# Redesigning a nanobody against an SRPBCC family protein

The target is an SRPBCC family protein from Actinomycetes.

Target sequence: MDLNFYRFDLSWTVGHPKEAVFDALVAIDEYPRWWPDYRRVERIDDEAVAIALRSSLPYTLRVTNRFLIRDAPGGHFRLALDGDIAGWIDFAVTDRGDGSTDVHITQECTARKKLLRVFAPVARRAFAHNHALTMRRGHLGLDRLLSTSHQR

Starting nanobody, numbered sequentially along its chain: QVQLVESGGGSVQAGGSLRLSCAASGSISRINFMAWFRQAPGKGREGVAVIIGFPSYRDAVKGRFTISQDNAKNTLYLQMNSLKPEDTAMYYCAAFVDDDYDDSPKPSGEEIYWGQGTQVTVSS

Co-folded model of the target and the binder:
């Protein structure tokens, strides 16, 4: 088992239309406004950003995200990850037919940060749990963002 | 710079107990977290226990070893109970330092500081 390789597979149900959900997810520059784990995002070029990501544990992941797939009609995008982790993350956004949206999120990455590699044998589960907390805050943050956009 | 000095190693019979200490000095405010590693003869260095928010342990020592930290003394401890011959190793303290807590997305330096180690020998 490669202790530095991680695979994540999860889904969000968001009570808002597909187009609104997709538009929010592709706007990575705006993530710090609603996804608290994204502490800073700096644009590199039209297709890439550098991010500082911090969850509950006392370390920061510094990663470049670059679009590999950007298909608005298909509700699909994929980002290459490079930096403290290397790999990809994929978002498939699907209309549920009832005014809500499913977001299927898959990610495969290899840890490059010394912390993650050296401590993986004892802390791998803590690192994976840290990812789960980040994803839960993203789910709740996105729902809150889109809900406040509709309130009067 | 961070300096780490381990103590408390020694020889014990199987089933015995030892308590390791690691005193940190120098630029200790830069330390994000500390851990214990060990290296048996002819083997690679392996993680034993770490505190990152909370204690985590390798499976082989869970329930027998307890990691703790005294922040007032900048000292990390490893209480080792029910020792087995396979626990025989040089035990090392490690401190992880990441220079950047200011949310910068620019790469920063990572450092891992190691102590000199303390020998633990468990006889049958």
């Amino acid at each position: 088992m490669d202790l530095n390789f991680y695979r994540f597979d999860l889904s969000w149900t968001v009570g808002h239309p597909k187009e609104a959900v997709f538009d929010a997810l592709v706007a990575i520059d705006e993530y710090p406004r609603w996804w608290p784990d994204y502490r800073r995002v700096e644009r590199i070029d039209d297709e890439a950003v550098a991010i500082a990501l911090r969850s509950s544990l006392p370390y920061t992941l510094r990663v470049t995200n670059r679009f590999l797939i950007r298909d608005a009609p298909g509700g699909h995008f994929r980002l290459a990850l490079d930096g403290d982790i290397a790999g990809w993350i994929d978002f498939a956004v699907t209309d549920r037919g009832d005014g809500s949206t499913d977001v299927h999120i898959t990610q495969e990455c290899t840890a490059r940060k010394k912390l993650l590699r050296v401590f993986a044998p004892v802390a791998r589960r803590a690192f994976a749990h840290n990812h789960a907390l980040t994803m839960r805050r993203g789910h709740l943050g996105l729902d809150r963002l889109l809900s406040t956009s509709h309130q009067r | 710079q961070v300096q780490l000095v381990e103590s408390g190693g020694g020889s014990v019979q199987a089933g015995g107990s030892l308590r390791l200490s690691c005193a940190a000095s120098g630029s200790i405010s830069r330390i994000n977290f500390m851990a214990w590693f060990r290296q048996a003869p002819g083997k690679g260095r392996e993680g034993v226990a770490v505190i990152i928010g909370f204690p985590s342990y390798r499976d082989a020592v869970k329930g027998r070893f307890t990691i703790s930290q005294d922040n007032a003394k900048n000292t990390l401890y490893l209480q080792m109970n029910s020792l087995k011959p396979e626990d025989t190793a040089m035990y090392y303290c490690a401190a992880f330092v990441d220079d950047d807590y200011d949310d910068s997305p620019k790469p920063s330096g990572e450092e891992i500081y190691w102590g000199q180690g303390t020998q633990v020998t468990v006889s049958s």

Every structure here is computed rather than measured, as is every judgment that binding rises, falls or holds.

## D102E

In the binder's CDR3, D102 only grazes target R40. What happens to predicted binding in the D102E variant?

Result: It likely stays put, so the starting sequence remains the working design. E102 makes a backbone hydrogen bond to target R62, but binder D98 loses its salt bridge there and binder N32 its hydrogen bond to target P58. Gain and losses may cancel.

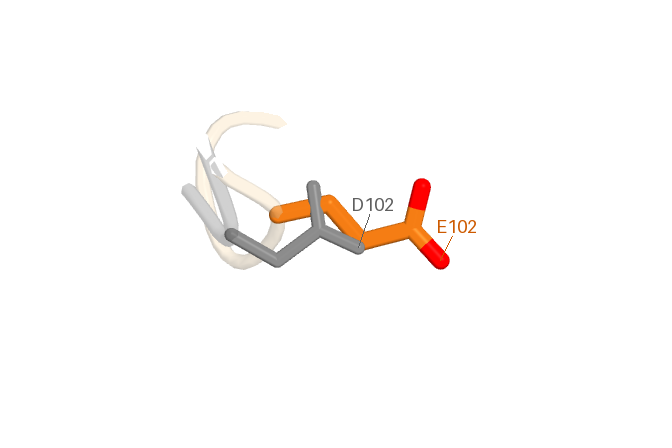
D102E has no target residue close enough to draw; in all close-ups, old side chains are gray, new ones orange and target residues blue. Dashes in these pictures mark polar contacts in a single prediction; the text goes by what most predictions agree on, which may be fewer bonds.

## S56Y/Y101D/P105V/P107K

S56 in CDR2 brushes target V122 and A126. In CDR3, Y101 and P107 skim target R54 and R62 respectively, while P105 rests against target R40, E42, A50 and I51. How would you rate these replacements?

Result: Neutral for binding, most likely, and none is kept. Y56 meets target A123 and A126, V105 retains proline's partners, K107 pairs with target D84, and D101 holds nothing steadily. Losses at binder N32, F54 and D98 may offset the gains.

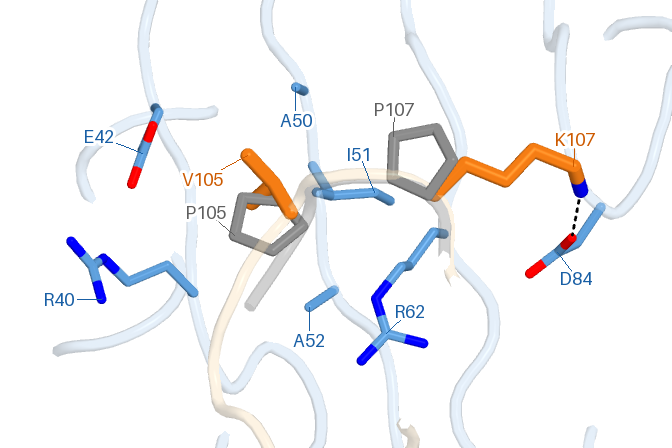
P105V and P107K with target R40, E42, A50, I51, A52, R62 and D84.

## N32F/F54M/D59E

N32 in CDR1 hydrogen-bonds to the backbone of target P58. In CDR2, F54 lies against target A126 and D59 has no steady partner. Does this step render the binder less effective?

Result: Yes, less effective in the model, so it is dropped. F32 touches target P58 but cannot supply the hydrogen bond, and neither M54 nor E59 engages. Binder D98's salt bridge to target R62 also goes. No single replacement can be blamed.

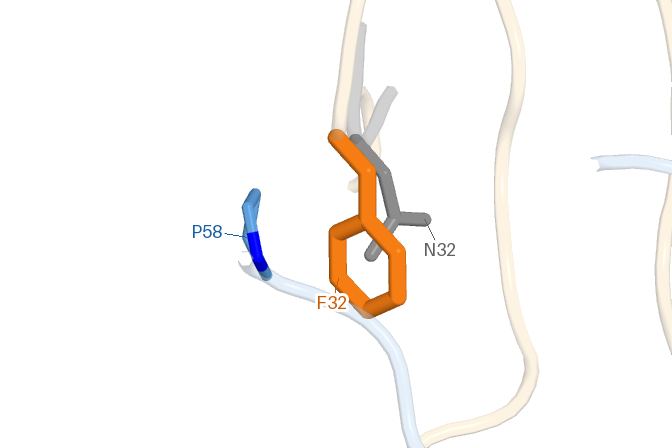
N32F beside target P58.

## K106Y

K106 in CDR3 makes a backbone hydrogen bond to target R62. Does K106Y sacrifice binding strength?

Result: No, predicted strength is preserved, and the working design stands. Y106 keeps that bond, hydrogen-bonds to target E42 and leans on E42 and A50. The backbone probably matters more here than the side chain.

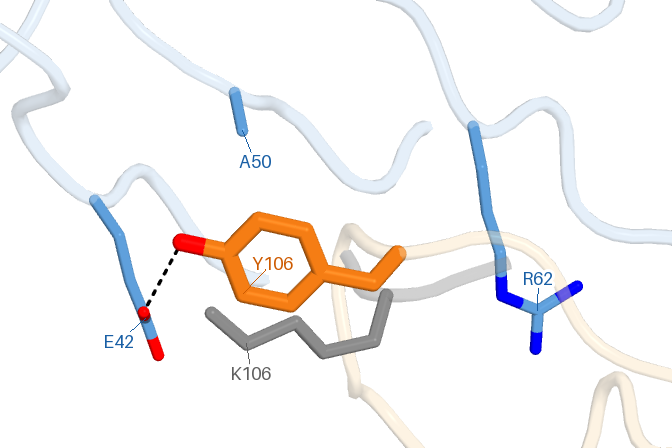
K106Y with target E42, A50 and R62.

## I52L/D103Q/E110W

I52 in CDR2 nestles against target L57, P58 and F127. In CDR3, D103 forms salt bridges with target R39 and R54. E110 pairs with target K113 and hydrogen-bonds to the backbone of K114 and L115, though it sits near the target's acidic D84. What happens to binding in this variant?

Result: It likely falls sharply, and the step is discarded. L52 loses target L57, Q103 merely grazes R40, and W110 trades its polar bonds for packing against Y59, K113 and L115. Removing two acids from a positively charged surface is the probable cost.

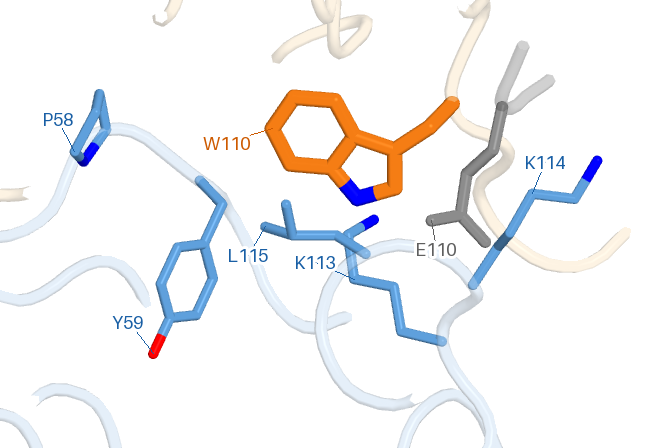
E110W with target P58, Y59, K113, K114 and L115.

## S108R

S108 in CDR3 makes only glancing contact with target R62. How would you rate S108R?

Result: Neutral, most likely, so serine stays. R108 finds no steady partner. Binder D98, D103 and P105 each lose a contact, apparently at little cost.

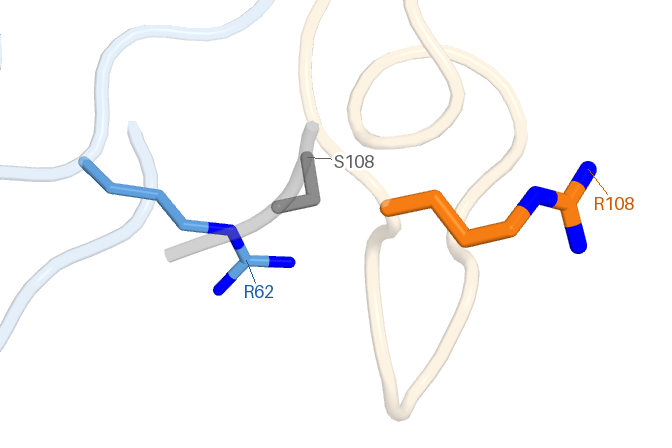
S108R near target R62.

## F33N/V50K/R58I

F33 in CDR1 presses on target L115 and F119. In CDR2, V50 sits against target V122, which R58 only brushes. Does this step render the binder less effective?

Result: Yes, far less effective by prediction, and it is dropped. The model cannot place the binder confidently, so new contacts are unknown. Putting lysine's charge against a hydrophobic helix is one plausible cause.

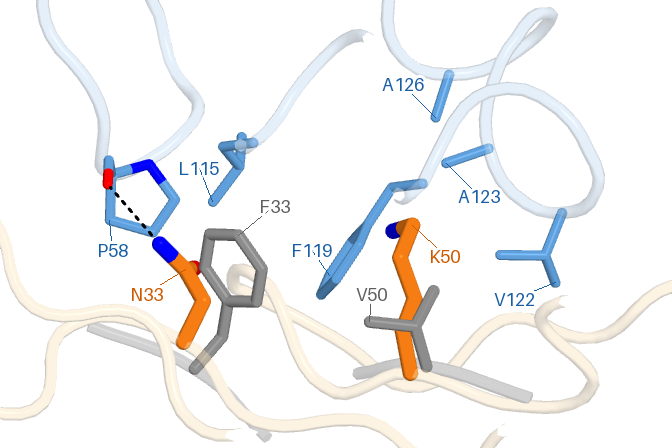
F33N and V50K with target P58, L115, F119, V122, A123 and A126.

## F54G/D100G/D102E/P105V

F54 in CDR2 touches target A126. In CDR3, D100 holds target R62 by a salt bridge and a backbone hydrogen bond, D102 grazes R40, and P105 covers R40, E42, A50 and I51. Does this step sacrifice binding strength?

Result: No, predicted strength improves, and this becomes the working design. Both glycines largely let go. E102 now forms salt bridges with target R39 and R54 and a backbone hydrogen bond to T60. V105 adds target A52, and binder Y101 bonds to R62 through its backbone. D102E alone was neutral, so perhaps a flexible G100 lets the loop settle differently, though no variant isolates this.

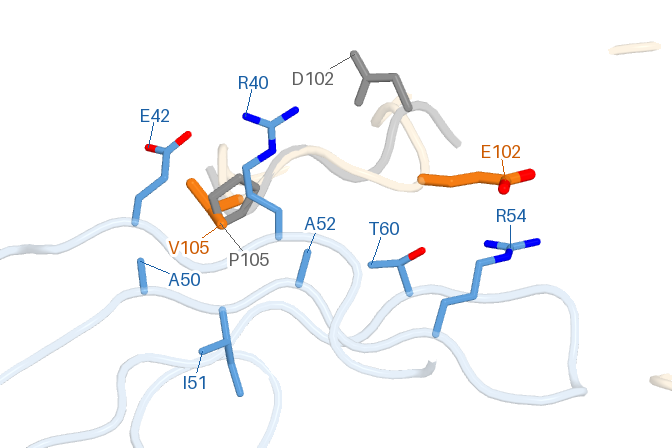
P105V and D102E with target R40, E42, A50, I51, A52, R54 and T60.

## V50Y/S56N/Y101M

In CDR2, V50 now contacts target F119 and V122, and S56 contacts V122 and A123. Y101 in CDR3 has its backbone bond to target R62. What happens to binding in this variant?

Result: It likely goes down steeply, and the working design stands. M101 keeps the backbone bond, but Y50 exchanges target F119 for A123 and N56 disengages. Tyrosine may be too bulky to sit snugly against this helix.

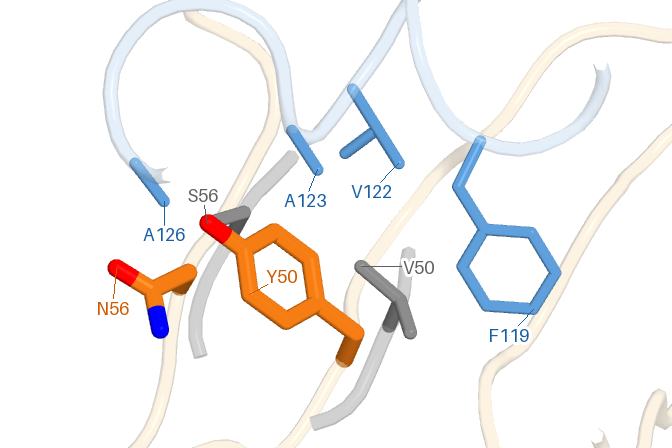
V50Y and S56N with target F119, V122, A123 and A126.

## K106E

The binder's K106 still makes its backbone hydrogen bond to target R62. How would you rate reversing its charge with K106E?

Result: Neutral, most likely, and it is not adopted at this step. E106 keeps the same bond, as tyrosine did, again suggesting that the side chain matters little.

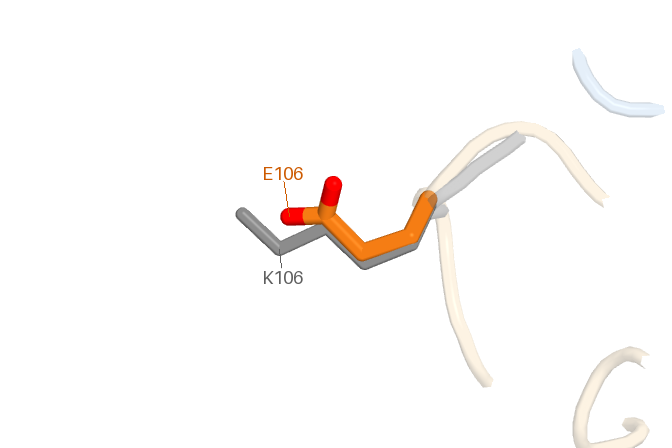
K106E, with no target residue near enough to be drawn.

## I52M/D59W/F96L/Y101W

In CDR2, I52 touches target L57, P58, Y59 and L115, while D59 skims R125. In CDR3, F96 lies against target L115 and F119, and Y101 bonds to R62. Does this step render the binder less effective?

Result: Yes, the model finds it less effective, so it is discarded. M52 gains target F119, A123 and F127 but leaves P58 and Y59. W59 holds nothing steadily, W101 keeps the backbone bond, and L96 loses target F119. Thinner packing at 96 may contribute, alongside lost polar bonds at binder D98 and E102.

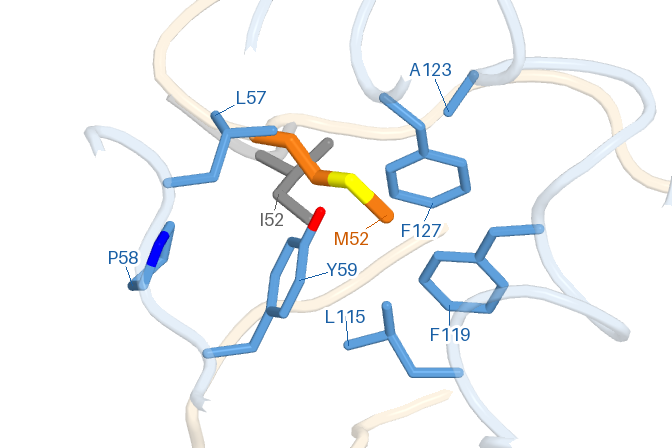
I52M among target L57, P58, Y59, L115, F119, A123 and F127.

## V50W/D103W/V105E

V50 in CDR2 rests on target F119 and V122. In CDR3, D103 pairs with target R39, and V105 covers R40, E42, A50, I51 and A52. Does this step sacrifice binding strength?

Result: Yes, predicted strength suffers badly, and nothing is kept. No reliable placement emerges, so explanations are tentative. W50 may crowd the helix, W103 removes an acid, and E105 would bring negative charge beside target E42.

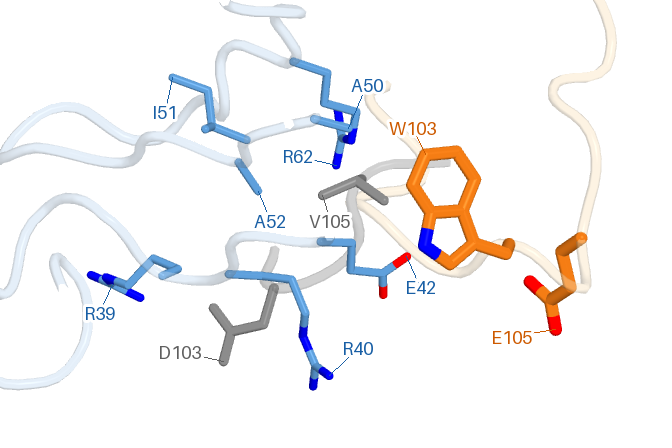
D103W and V105E, laid onto the earlier design's pose, with target R39, R40, E42, A50, I51, A52 and R62.

## G53R/F96L/G100N/V105A

G53 in CDR2 brushes target L57 and P58. In CDR3, F96 contacts target L115 and F119, G100 grazes R62, and V105 covers the patch around A50. What happens to binding in this variant?

Result: It likely goes down, and the step is dropped. R53 hydrogen-bonds to target S56, but N100 has no steady partner, L96 again loses target F119, and A105 loses R40 and A52. The smaller side chains at 96 and 105 probably fill their sites less well.

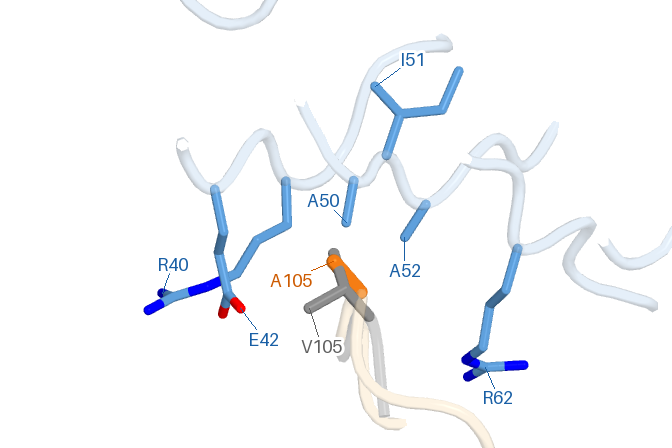
V105A with target R40, E42, A50, I51, A52 and R62.

## F33A

The ring of F33 in CDR1 presses against target L115 and F119. How would you rate F33A?

Result: Beneficial, most likely, and it joins the working design. A33 hardly reaches either residue. Binder I52 gains target F119 and F127 while leaving Y59, and binder F96 shifts from target F119 to K114. The ring may have been crowding its neighbours.

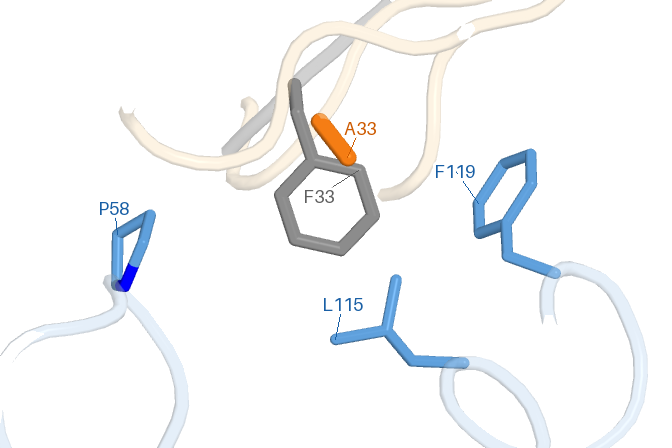
F33A with target P58, L115 and F119.

## I52L/K106E/E111Y

I52 in CDR2 now touches target P58, F119 and F127. In CDR3, K106 retains its backbone bond to target R62, and E111 has no steady partner. Does this step render the binder less effective?

Result: No, it is predicted to be more effective, and it becomes the working design. L52 gives up target F119 but adds Y59 and L115. E106 keeps the backbone bond despite nearing the like-charged target E42, and Y111 holds nothing steadily. Leucine may fit better here, but I52L also appeared in an unfavorable combination, so credit stays shared.

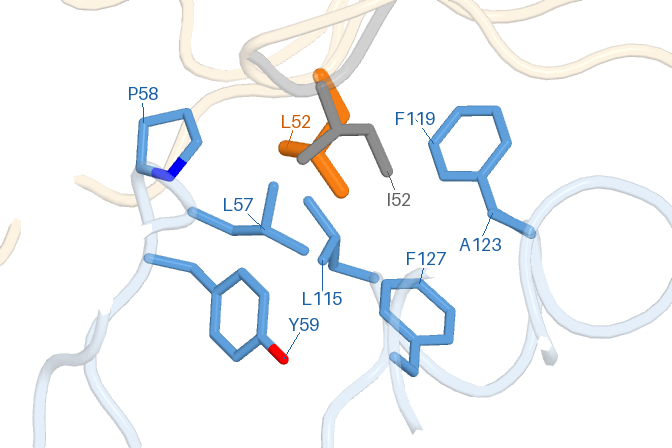
I52L among target L57, P58, Y59, L115, F119, A123 and F127.

## What the predictions favor

The best design carries F33A/I52L/F54G/D100G/D102E/P105V/K106E/E111Y. It is predicted to bind far better than the start, with a confidently modelled interface.

Final sequence: QVQLVESGGGSVQAGGSLRLSCAASGSISRINAMAWFRQAPGKGREGVAVILGGPSYRDAVKGRFTISQDNAKNTLYLQMNSLKPEDTAMYYCAAFVDDGYEDSVEPSGEYIYWGQGTQVTVSS

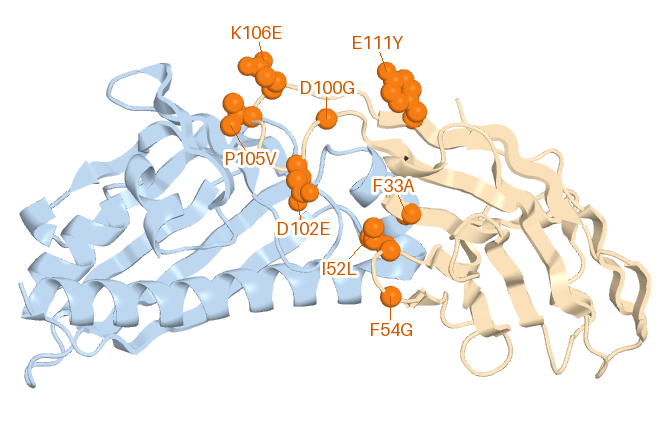
The whole final complex, with the target pale blue, the binder pale orange and side chains that differ from the start as orange spheres.

Against the target's hydrophobic L115, V118, F119, V122 and F127, the predictions favor closely fitting nonpolar side chains: binder F37, V50, L52, F96 and I112. Bigger is not always better, since alanine beats phenylalanine at 33.

The target's positive charges favor acids. Binder D98 pairs with target R62 and K113, E102 with R39 and R54, D103 with R39, E110 with K113, and D59 with R125. Binder V105 covers the strand surface around target A50. Binder positions 101, 104 and 106 hold target R62 through their backbones, and 106 tolerates varied side chains.

The predictions argue against bulk or charge at binder position 50, leucine at 96, alanine or glutamate at 105, and losing the acids at 103 and 110. Each warning comes from combined replacements, so none is established alone.